# Side-chain preferences of a minibinder against a Rhizobiaceae response regulator

The starting design was a 63-residue minibinder that lay with two helices against a Rhizobiaceae response regulator with a CheY-like receiver domain. All structures and outcomes described here came from computational prediction, and binding was never measured.

Target sequence: MLTNVTRRRLATEAMNQRVMIVEDEFLIALDVAETIEAMGLKVAGFANARKHALALAAYADIALVDVNLSDGRTGPEIGRELAEQYGITVVFMTGNPDDVEAGVKGSLGVLTKPVMPDVVEKTIDYAVANRLGGMAIVPRELKVFPQNH

Starting design: LEELIRRGEKQAEEMREFIEEPAAGATSRNEEEIVEDLEEALEDFLDRFEEAVREEIERERRQ

The predicted pose of the binder on its target:
Amino acid sequence: MLTNVTRRRLATEAMNQRVMIVEDEFLIALDVAETIEAMGLKVAGFANARKHALALAAYADIALVDVNLSDGRTGPEIGRELAEQYGITVVFMTGNPDDVEAGVKGSLGVLTKPVMPDVVEKTIDYAVANRLGGMAIVPRELKVFPQNH
Amino acid sequence: LEELIRRGEKQAEEMREFIEEPAAGATSRNEEEIVEDLEEALEDFLDRFEEAVREEIERERRQ
């Protein structure tokens, strides 16, 4: 059982989680950011390319990563680097879930676009709980990869 | 249109504040490189913001 001090620390850490948005469609990124901020969390920034995502990685805990960016299908490689090198919890967004196989190491899962605000909210709640060792309901819209670590 | 501008300006300001966080005084070489890349990311965000506003103005004129 966690002590009261430990529980308060975990709740404080949940509210301090920061989410990076890697998405080249401006209005989608803006909508996602508003949902995250309405939850009381902080947006770590916006990236539409690998260079900018890596620059933001030092300040982010969770990343929502579009599979297809303006420079091609670079999202999976970006997500892998964020997860493996920075310990970031990665969730992909895609118009075609077949583009992201259950072999993207370190990623939490994938959402199919269009992603509604309530789905973003549930997914971020789950990602935060996953990072902090808590319990949360897995959103039915999130295709969770079989590797549970 | 006006809502799009308000939303985009809010996010741009938050990114700017993130880059301009109070510093303890010393900056490592790695931090300076990261700040430069973040400034580029903000510029890219602002360019996309301006483009989105332009497209919304054009869309409204066609209606």

On the binder's first helix, Arg7 formed salt bridges with target Asp31 and Glu34, while Lys10 and Gln11 engaged target Glu37. Binder Met15 rested on target Phe46, and binder Phe18 on target Tyr59. The second helix ran from Leu38, against target Ala55, Leu56 and Tyr59, past a salt bridge between Glu40 and target Lys51, to Phe45, Arg48, Phe49 and Ala52, which gathered around target Phe26. Each variant was built from, and compared with, the best design at that point, called the working design.

## The two ends of the interface

Mutating Phe49 to Glu gave a variant that scored far below the starting design. The phenylalanine, on the second helix, had lain against target Phe26, and with glutamate the binder could not be placed reliably. A charged group was probably a poor partner for this aromatic surface.

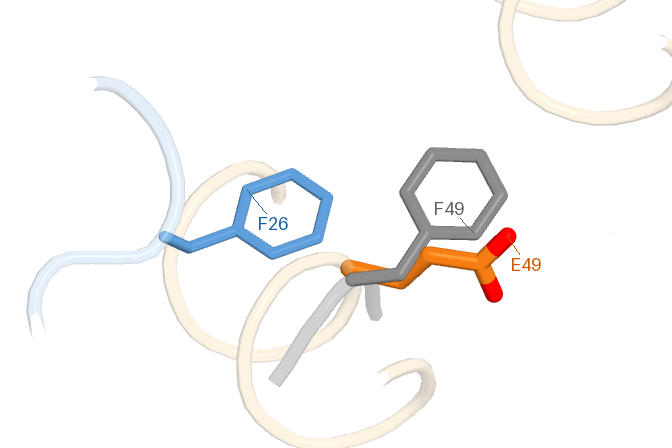
Phe49 to Glu beside target Phe26, with the variant laid onto the earlier pose; in the close-ups the old side chain is gray, the new one orange and the target's residues blue. In every panel, a dashed line is a polar contact in that particular model; the text goes by what most predictions agree on, which may be fewer bonds.

Phe18 to Leu, on the first helix, scored above the starting design and became the working design. Leucine kept the contact with target Tyr59, while binder Asp44 stopped packing against target His52. A smaller hydrophobic side chain may have fitted this edge more comfortably, although the contacts showed no clear cause.

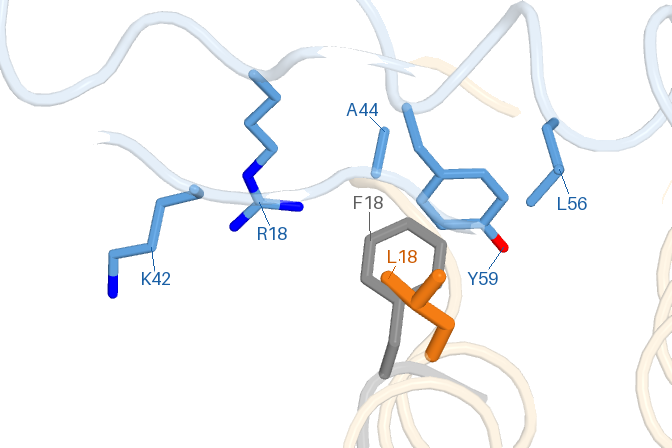
Phe18 to Leu among target Arg18, Lys42, Ala44, Leu56 and Tyr59.

With Leu4 changed to Phe, the variant fell far below the working design. Near the start of the first helix, leucine had only grazed target Phe26, Leu27 and Leu30, whereas phenylalanine pressed against them. Binder Arg7 also lost a hydrogen bond to the backbone of target Leu30. Despite the added contact, the ring may have been too bulky to let the helix settle.

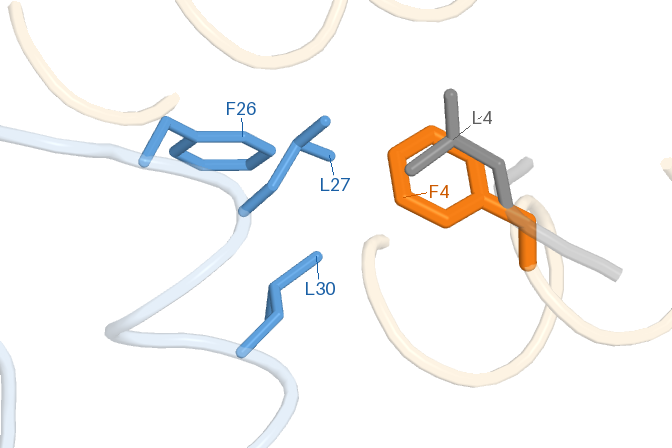
Leu4 to Phe next to target Phe26, Leu27 and Leu30.

## The central hydrophobic face and its polar border

Phe45 to Leu scored about level with the working design and was not kept. Both side chains reached from the second helix to target Phe26 and Phe46, while binder Met15 shifted from target Phe46 to Leu56. Position 45 apparently did not require an aromatic ring.

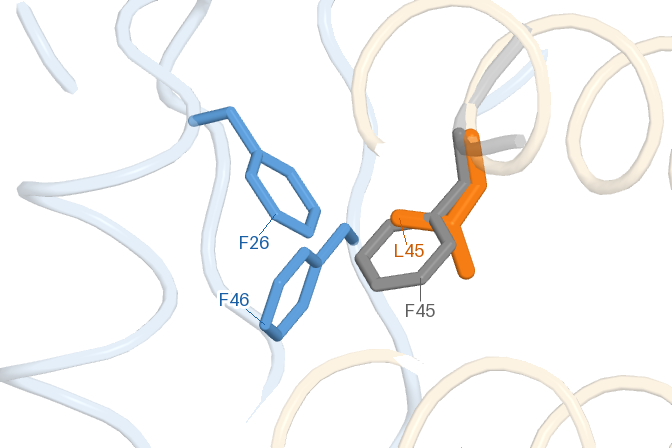
Phe45 to Leu with target Phe26 and Phe46.

Pairing Glu40 to Asp with Phe45 to Trp also made little difference. The shorter acid exchanged the salt bridge to target Lys51 for a hydrogen bond to target His52, and tryptophan extended its packing to target Leu30. Either both mutations were tolerated or their effects cancelled, and neither was retained.

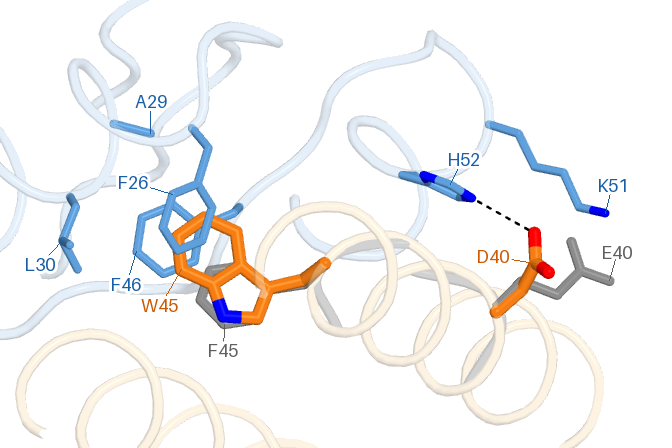
Phe45 to Trp and Glu40 to Asp, with target Phe26, Ala29, Leu30, Phe46, Lys51 and His52.

On the first helix, Gln11 to Ile scored on a par with the working design and was set aside. Glutamine had touched target Leu30 and Phe46 and hydrogen-bonded to target Glu37, whereas isoleucine lay against target Val43 and Phe46. Hydrophobic packing seemed able to stand in for the hydrogen bond.

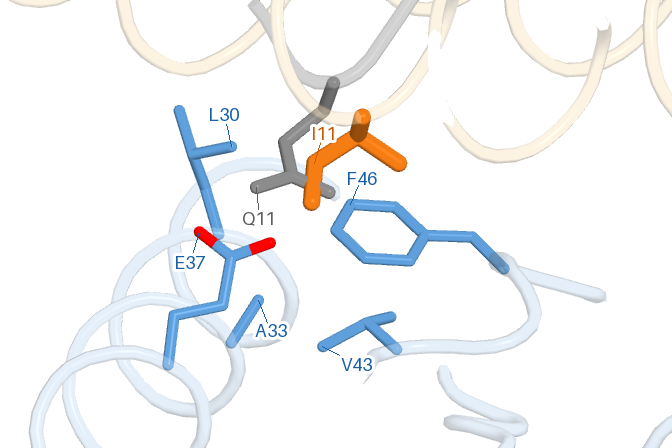
Gln11 to Ile among target Leu30, Ala33, Glu37, Val43 and Phe46.

A variant combining Asp37 to Asn and Arg48 to Gln scored much the same as the working design, which stayed in place. Asparagine touched target Lys51 as aspartate had. Glutamine remained on target Phe26 but gave up arginine's contact with target Asp24 and its hydrogen bond to the backbone of target Glu23. Neither charge on the second helix appeared essential.

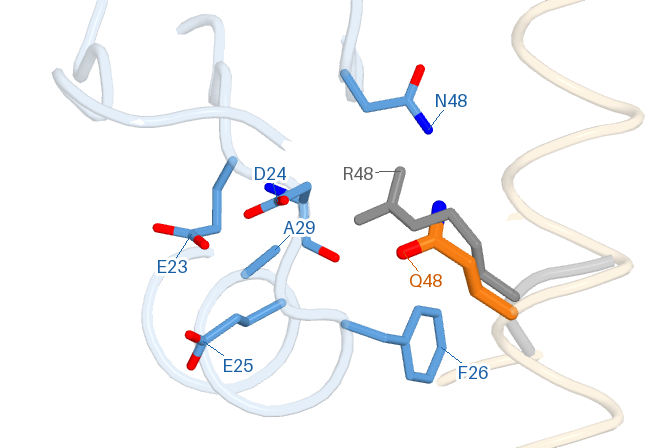
Arg48 to Gln near target Glu23, Asp24, Glu25, Phe26, Ala29 and Asn48.

Glu21 to Tyr together with Phe49 to Tyr scored below the working design. Position 21 only brushed target Tyr59 before and after, and Tyr49 still rested on target Phe26. The added hydroxyl may have been unwelcome in that hydrophobic patch, but the loss could not be assigned to either mutation.

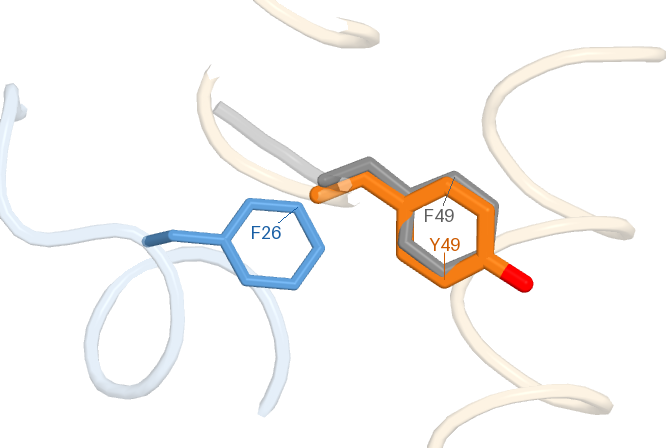
Phe49 to Tyr beside target Phe26.

## Along the faces of both helices

Changing Ile34 to Leu and Asp37 to Gly, early in the second helix, put the variant below the working design. Leucine made firmer contact with target Tyr59, but glycine left target Lys51, and binder Leu38 came away from target Ala55. Glycine tends to destabilize helices and may have done so here, though it was not tested alone.

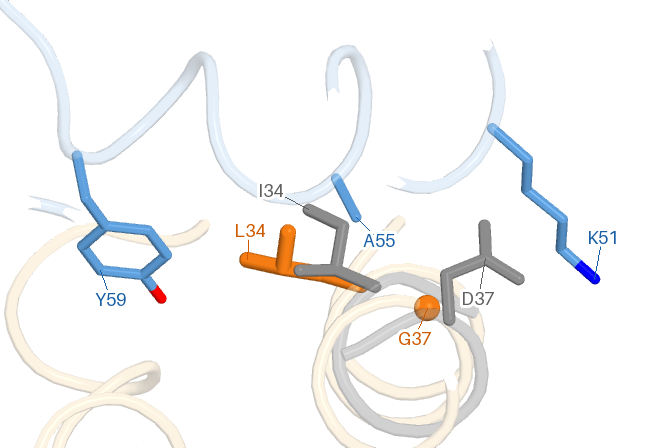
Ile34 to Leu and Asp37 to Gly, with target Lys51, Ala55 and Tyr59.

Ala41 to Leu likewise scored lower. From the middle of the second helix, alanine had touched target His52. Leucine also reached target Phe46 and Leu56, while binder Met15 lost its contact with that phenylalanine. The larger side chain probably crowded a closely fitted region.

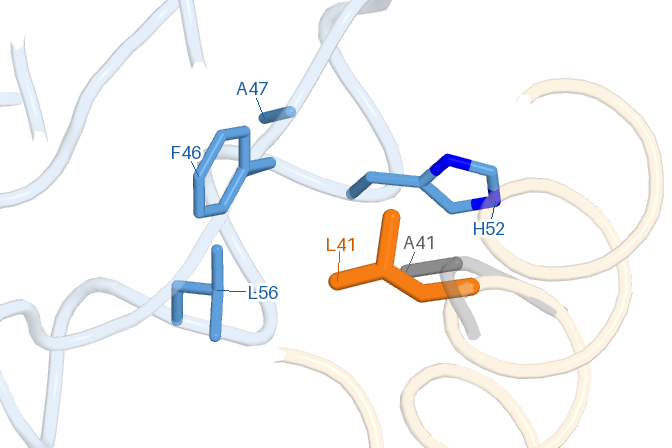
Ala41 to Leu among target Phe46, Ala47, His52 and Leu56.

The Gln11 to Lys variant scored below the working design. Lysine preserved the packing on target Leu30 and Phe46 and turned the hydrogen bond with target Glu37 into a salt bridge. Partly burying a charge beside hydrophobic residues may have cost more than the pairing returned, especially as binder Lys10 already engaged that glutamate.

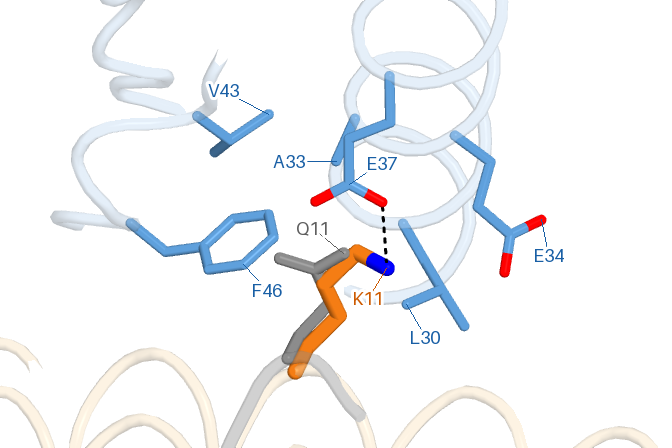
Gln11 to Lys among target Leu30, Ala33, Glu34, Glu37, Val43 and Phe46.

Replacing Arg7 with Ile also brought the variant below the working design. Isoleucine still lay against target Leu30 and Glu34, but could form neither the salt bridges to target Asp31 and Glu34 nor the backbone hydrogen bond to Leu30. This acidic stretch appeared to favor a long, positively charged partner.

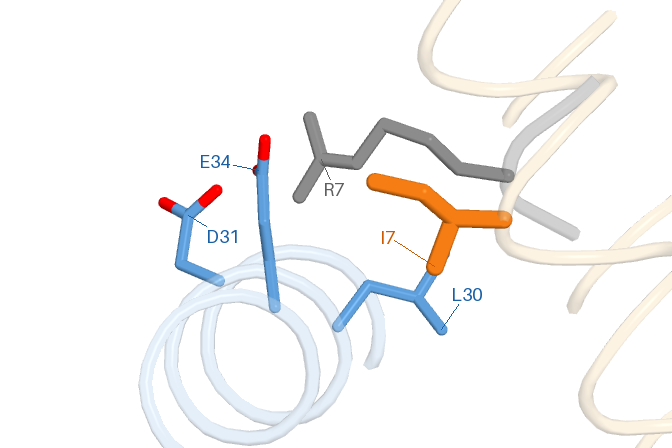
Arg7 to Ile facing target Leu30, Asp31 and Glu34.

Glu40 to Phe scored below the working design as well. The ring spread over target Lys51, His52 and Ala55 in place of the salt bridge, and binder Asp37 lost touch with Lys51. Since the earlier Asp40 variant had held its level without that bridge, the likelier problem was a bulky, nonpolar group at a polar rim.

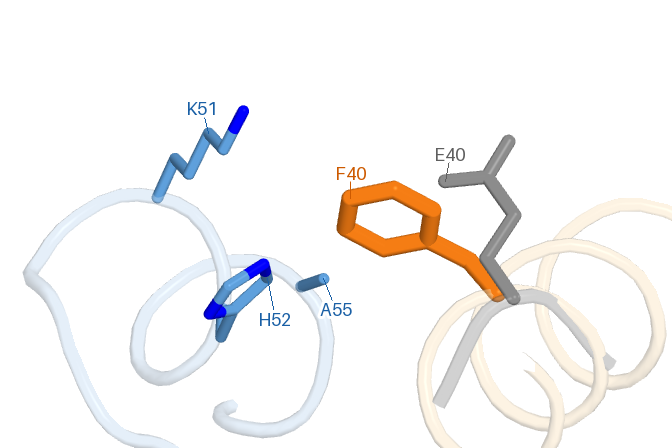
Glu40 to Phe with target Lys51, His52 and Ala55, the old binder laid onto the new pose.

Gln11 to Phe, combined with Thr27 to Gly, roughly matched the working design and was not adopted. Phenylalanine gave up the hydrogen bond and covered target Leu30, Ala33, Glu37, Val43 and Phe46. Position 27, in the binder's loop, had no lasting target contact in either form. The broader packing brought no net gain in this combination.

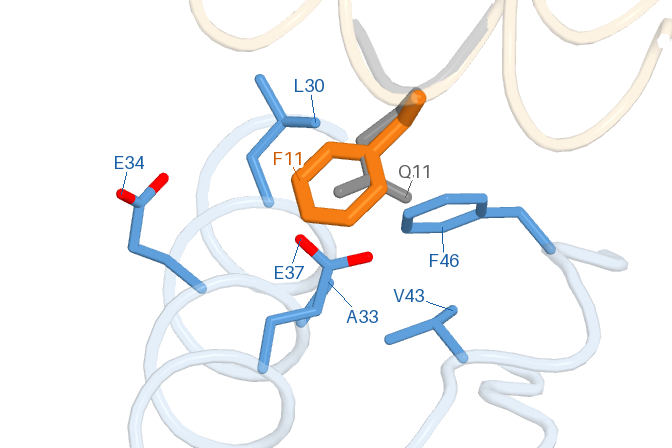
Gln11 to Phe among target Leu30, Ala33, Glu34, Glu37, Val43 and Phe46.

## The rim and the surroundings of target Glu37

Asp44 to Ser with Arg48 to Ser scored above the working design, and both mutations were carried forward. Ser44 kept the hydrogen bond that aspartate had made to target Asn48. Ser48 stayed against target Phe26 without reaching target Glu23 or Asp24. Small, neutral side chains may have let the second helix sit more easily, but no new contact explained the gain, and neither serine could be credited alone.

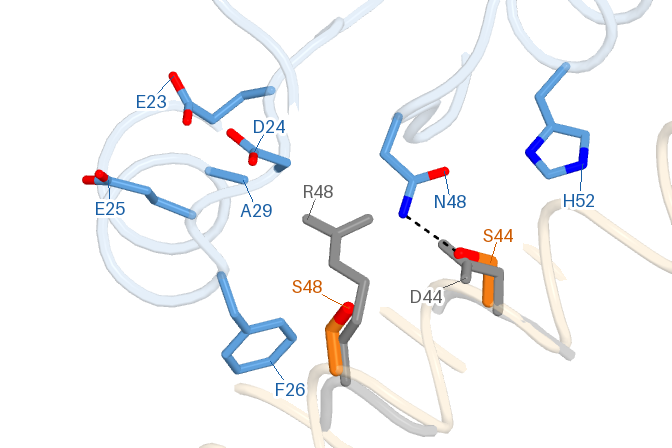
Arg48 to Ser and Asp44 to Ser, with target Glu23, Asp24, Glu25, Phe26, Ala29, Asn48 and His52.

Glu14 to Met, on the first helix, scored below this new working design. The mutation removed a negative charge close to target Glu37, yet methionine made only glancing contact with target Glu37 and Val43, and binder Leu18 lost a contact with target Ala44. Relieving the apparent repulsion was not enough, perhaps because it left a hydrophobic side chain exposed.

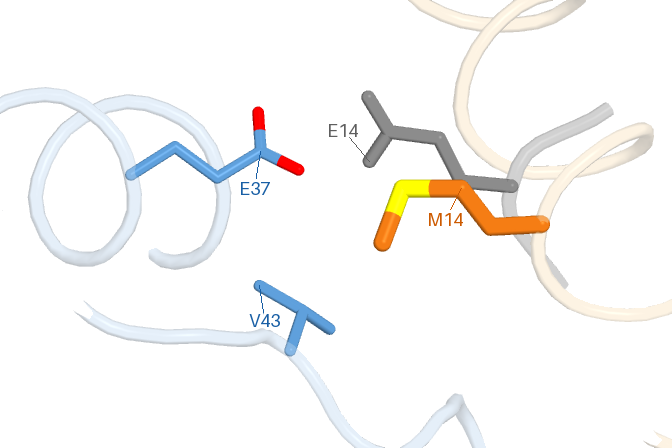
Glu14 to Met near target Glu37 and Val43.

Pro22 to Ala scored above the working design and replaced it. Both residues, at the end of the first helix, scarcely reached target Tyr59. Elsewhere, binder Arg7 regained its backbone hydrogen bond to target Leu30, which had lapsed with the serines, while binder Gln11 left Leu30 and binder Leu18 left target Ala44. The benefit was probably indirect, as alanine suits a helix better than proline.

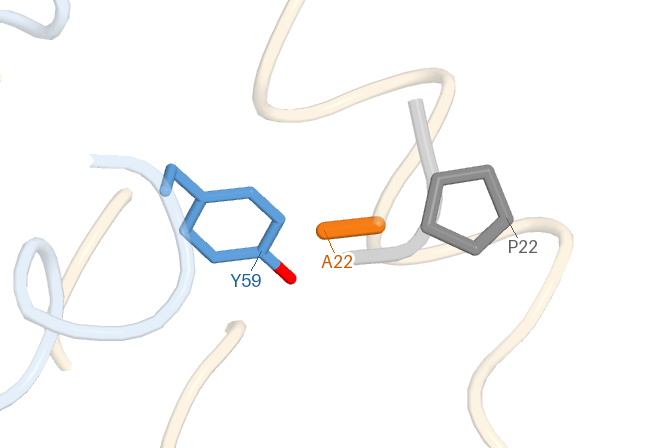
Pro22 to Ala near target Tyr59.

Introduced alone, Gln11 to Phe scored about the same as the working design and was not kept. Glutamine's hydrogen bond to target Glu37 and contact with target Phe46 gave way to packing across target Leu30, Ala33, Glu34, Glu37, Val43 and Phe46. As with isoleucine, the hydrophobic alternative seemed to be an even trade.

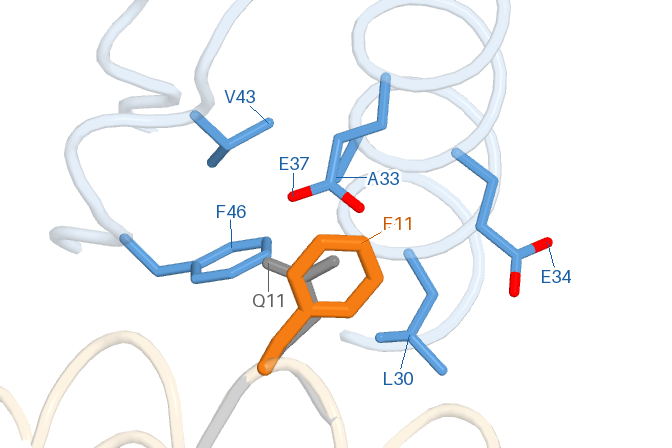
Gln11 to Phe as a single mutation, with target Leu30, Ala33, Glu34, Glu37, Val43 and Phe46.

## The interface as a whole

The best design overall carried Phe18 to Leu, Pro22 to Ala, Asp44 to Ser and Arg48 to Ser. It scored far above the starting design, and its interface was predicted with confidence.

Final design: LEELIRRGEKQAEEMRELIEEAAAGATSRNEEEIVEDLEEALESFLDSFEEAVREEIERERRQ

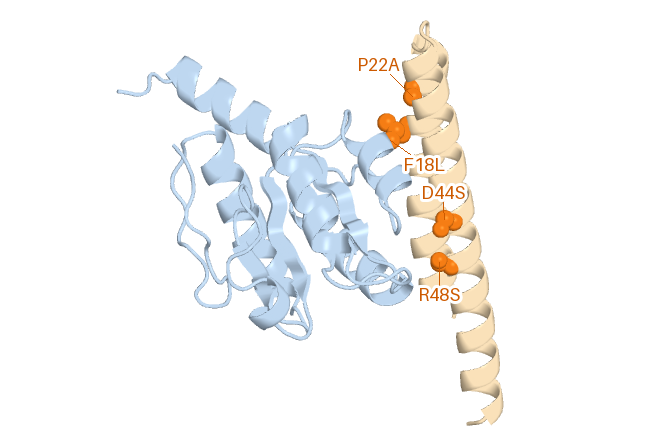
The final complex, with the target in pale blue, the binder in pale orange and the side chains that differ from the start as orange spheres.

The predictions favored a hydrophobic cover over target Phe26 and Phe46, supplied by binder Phe49 and a large nonpolar residue at position 45, where leucine served as well as phenylalanine. At the other end, they favored leucine at binder position 18 against target Tyr59, alongside binder Leu38, which was never varied. The charged borders were best served by binder Arg7 opposite target Asp31 and Glu34, and by an acid at binder position 40 near target Lys51 and His52. Binder position 11 accepted glutamine, isoleucine or phenylalanine. Serines at binder positions 44 and 48 were preferred as a pair, as was alanine over proline at 22.

The predictions disfavored a negative charge at binder position 49, lysine at 11, extra bulk at 4 and 41, and hydrophobic replacements at 7, 14 and 40. On this target, they generally rewarded compact side chains that preserved the existing fit over larger ones that touched more of the surface.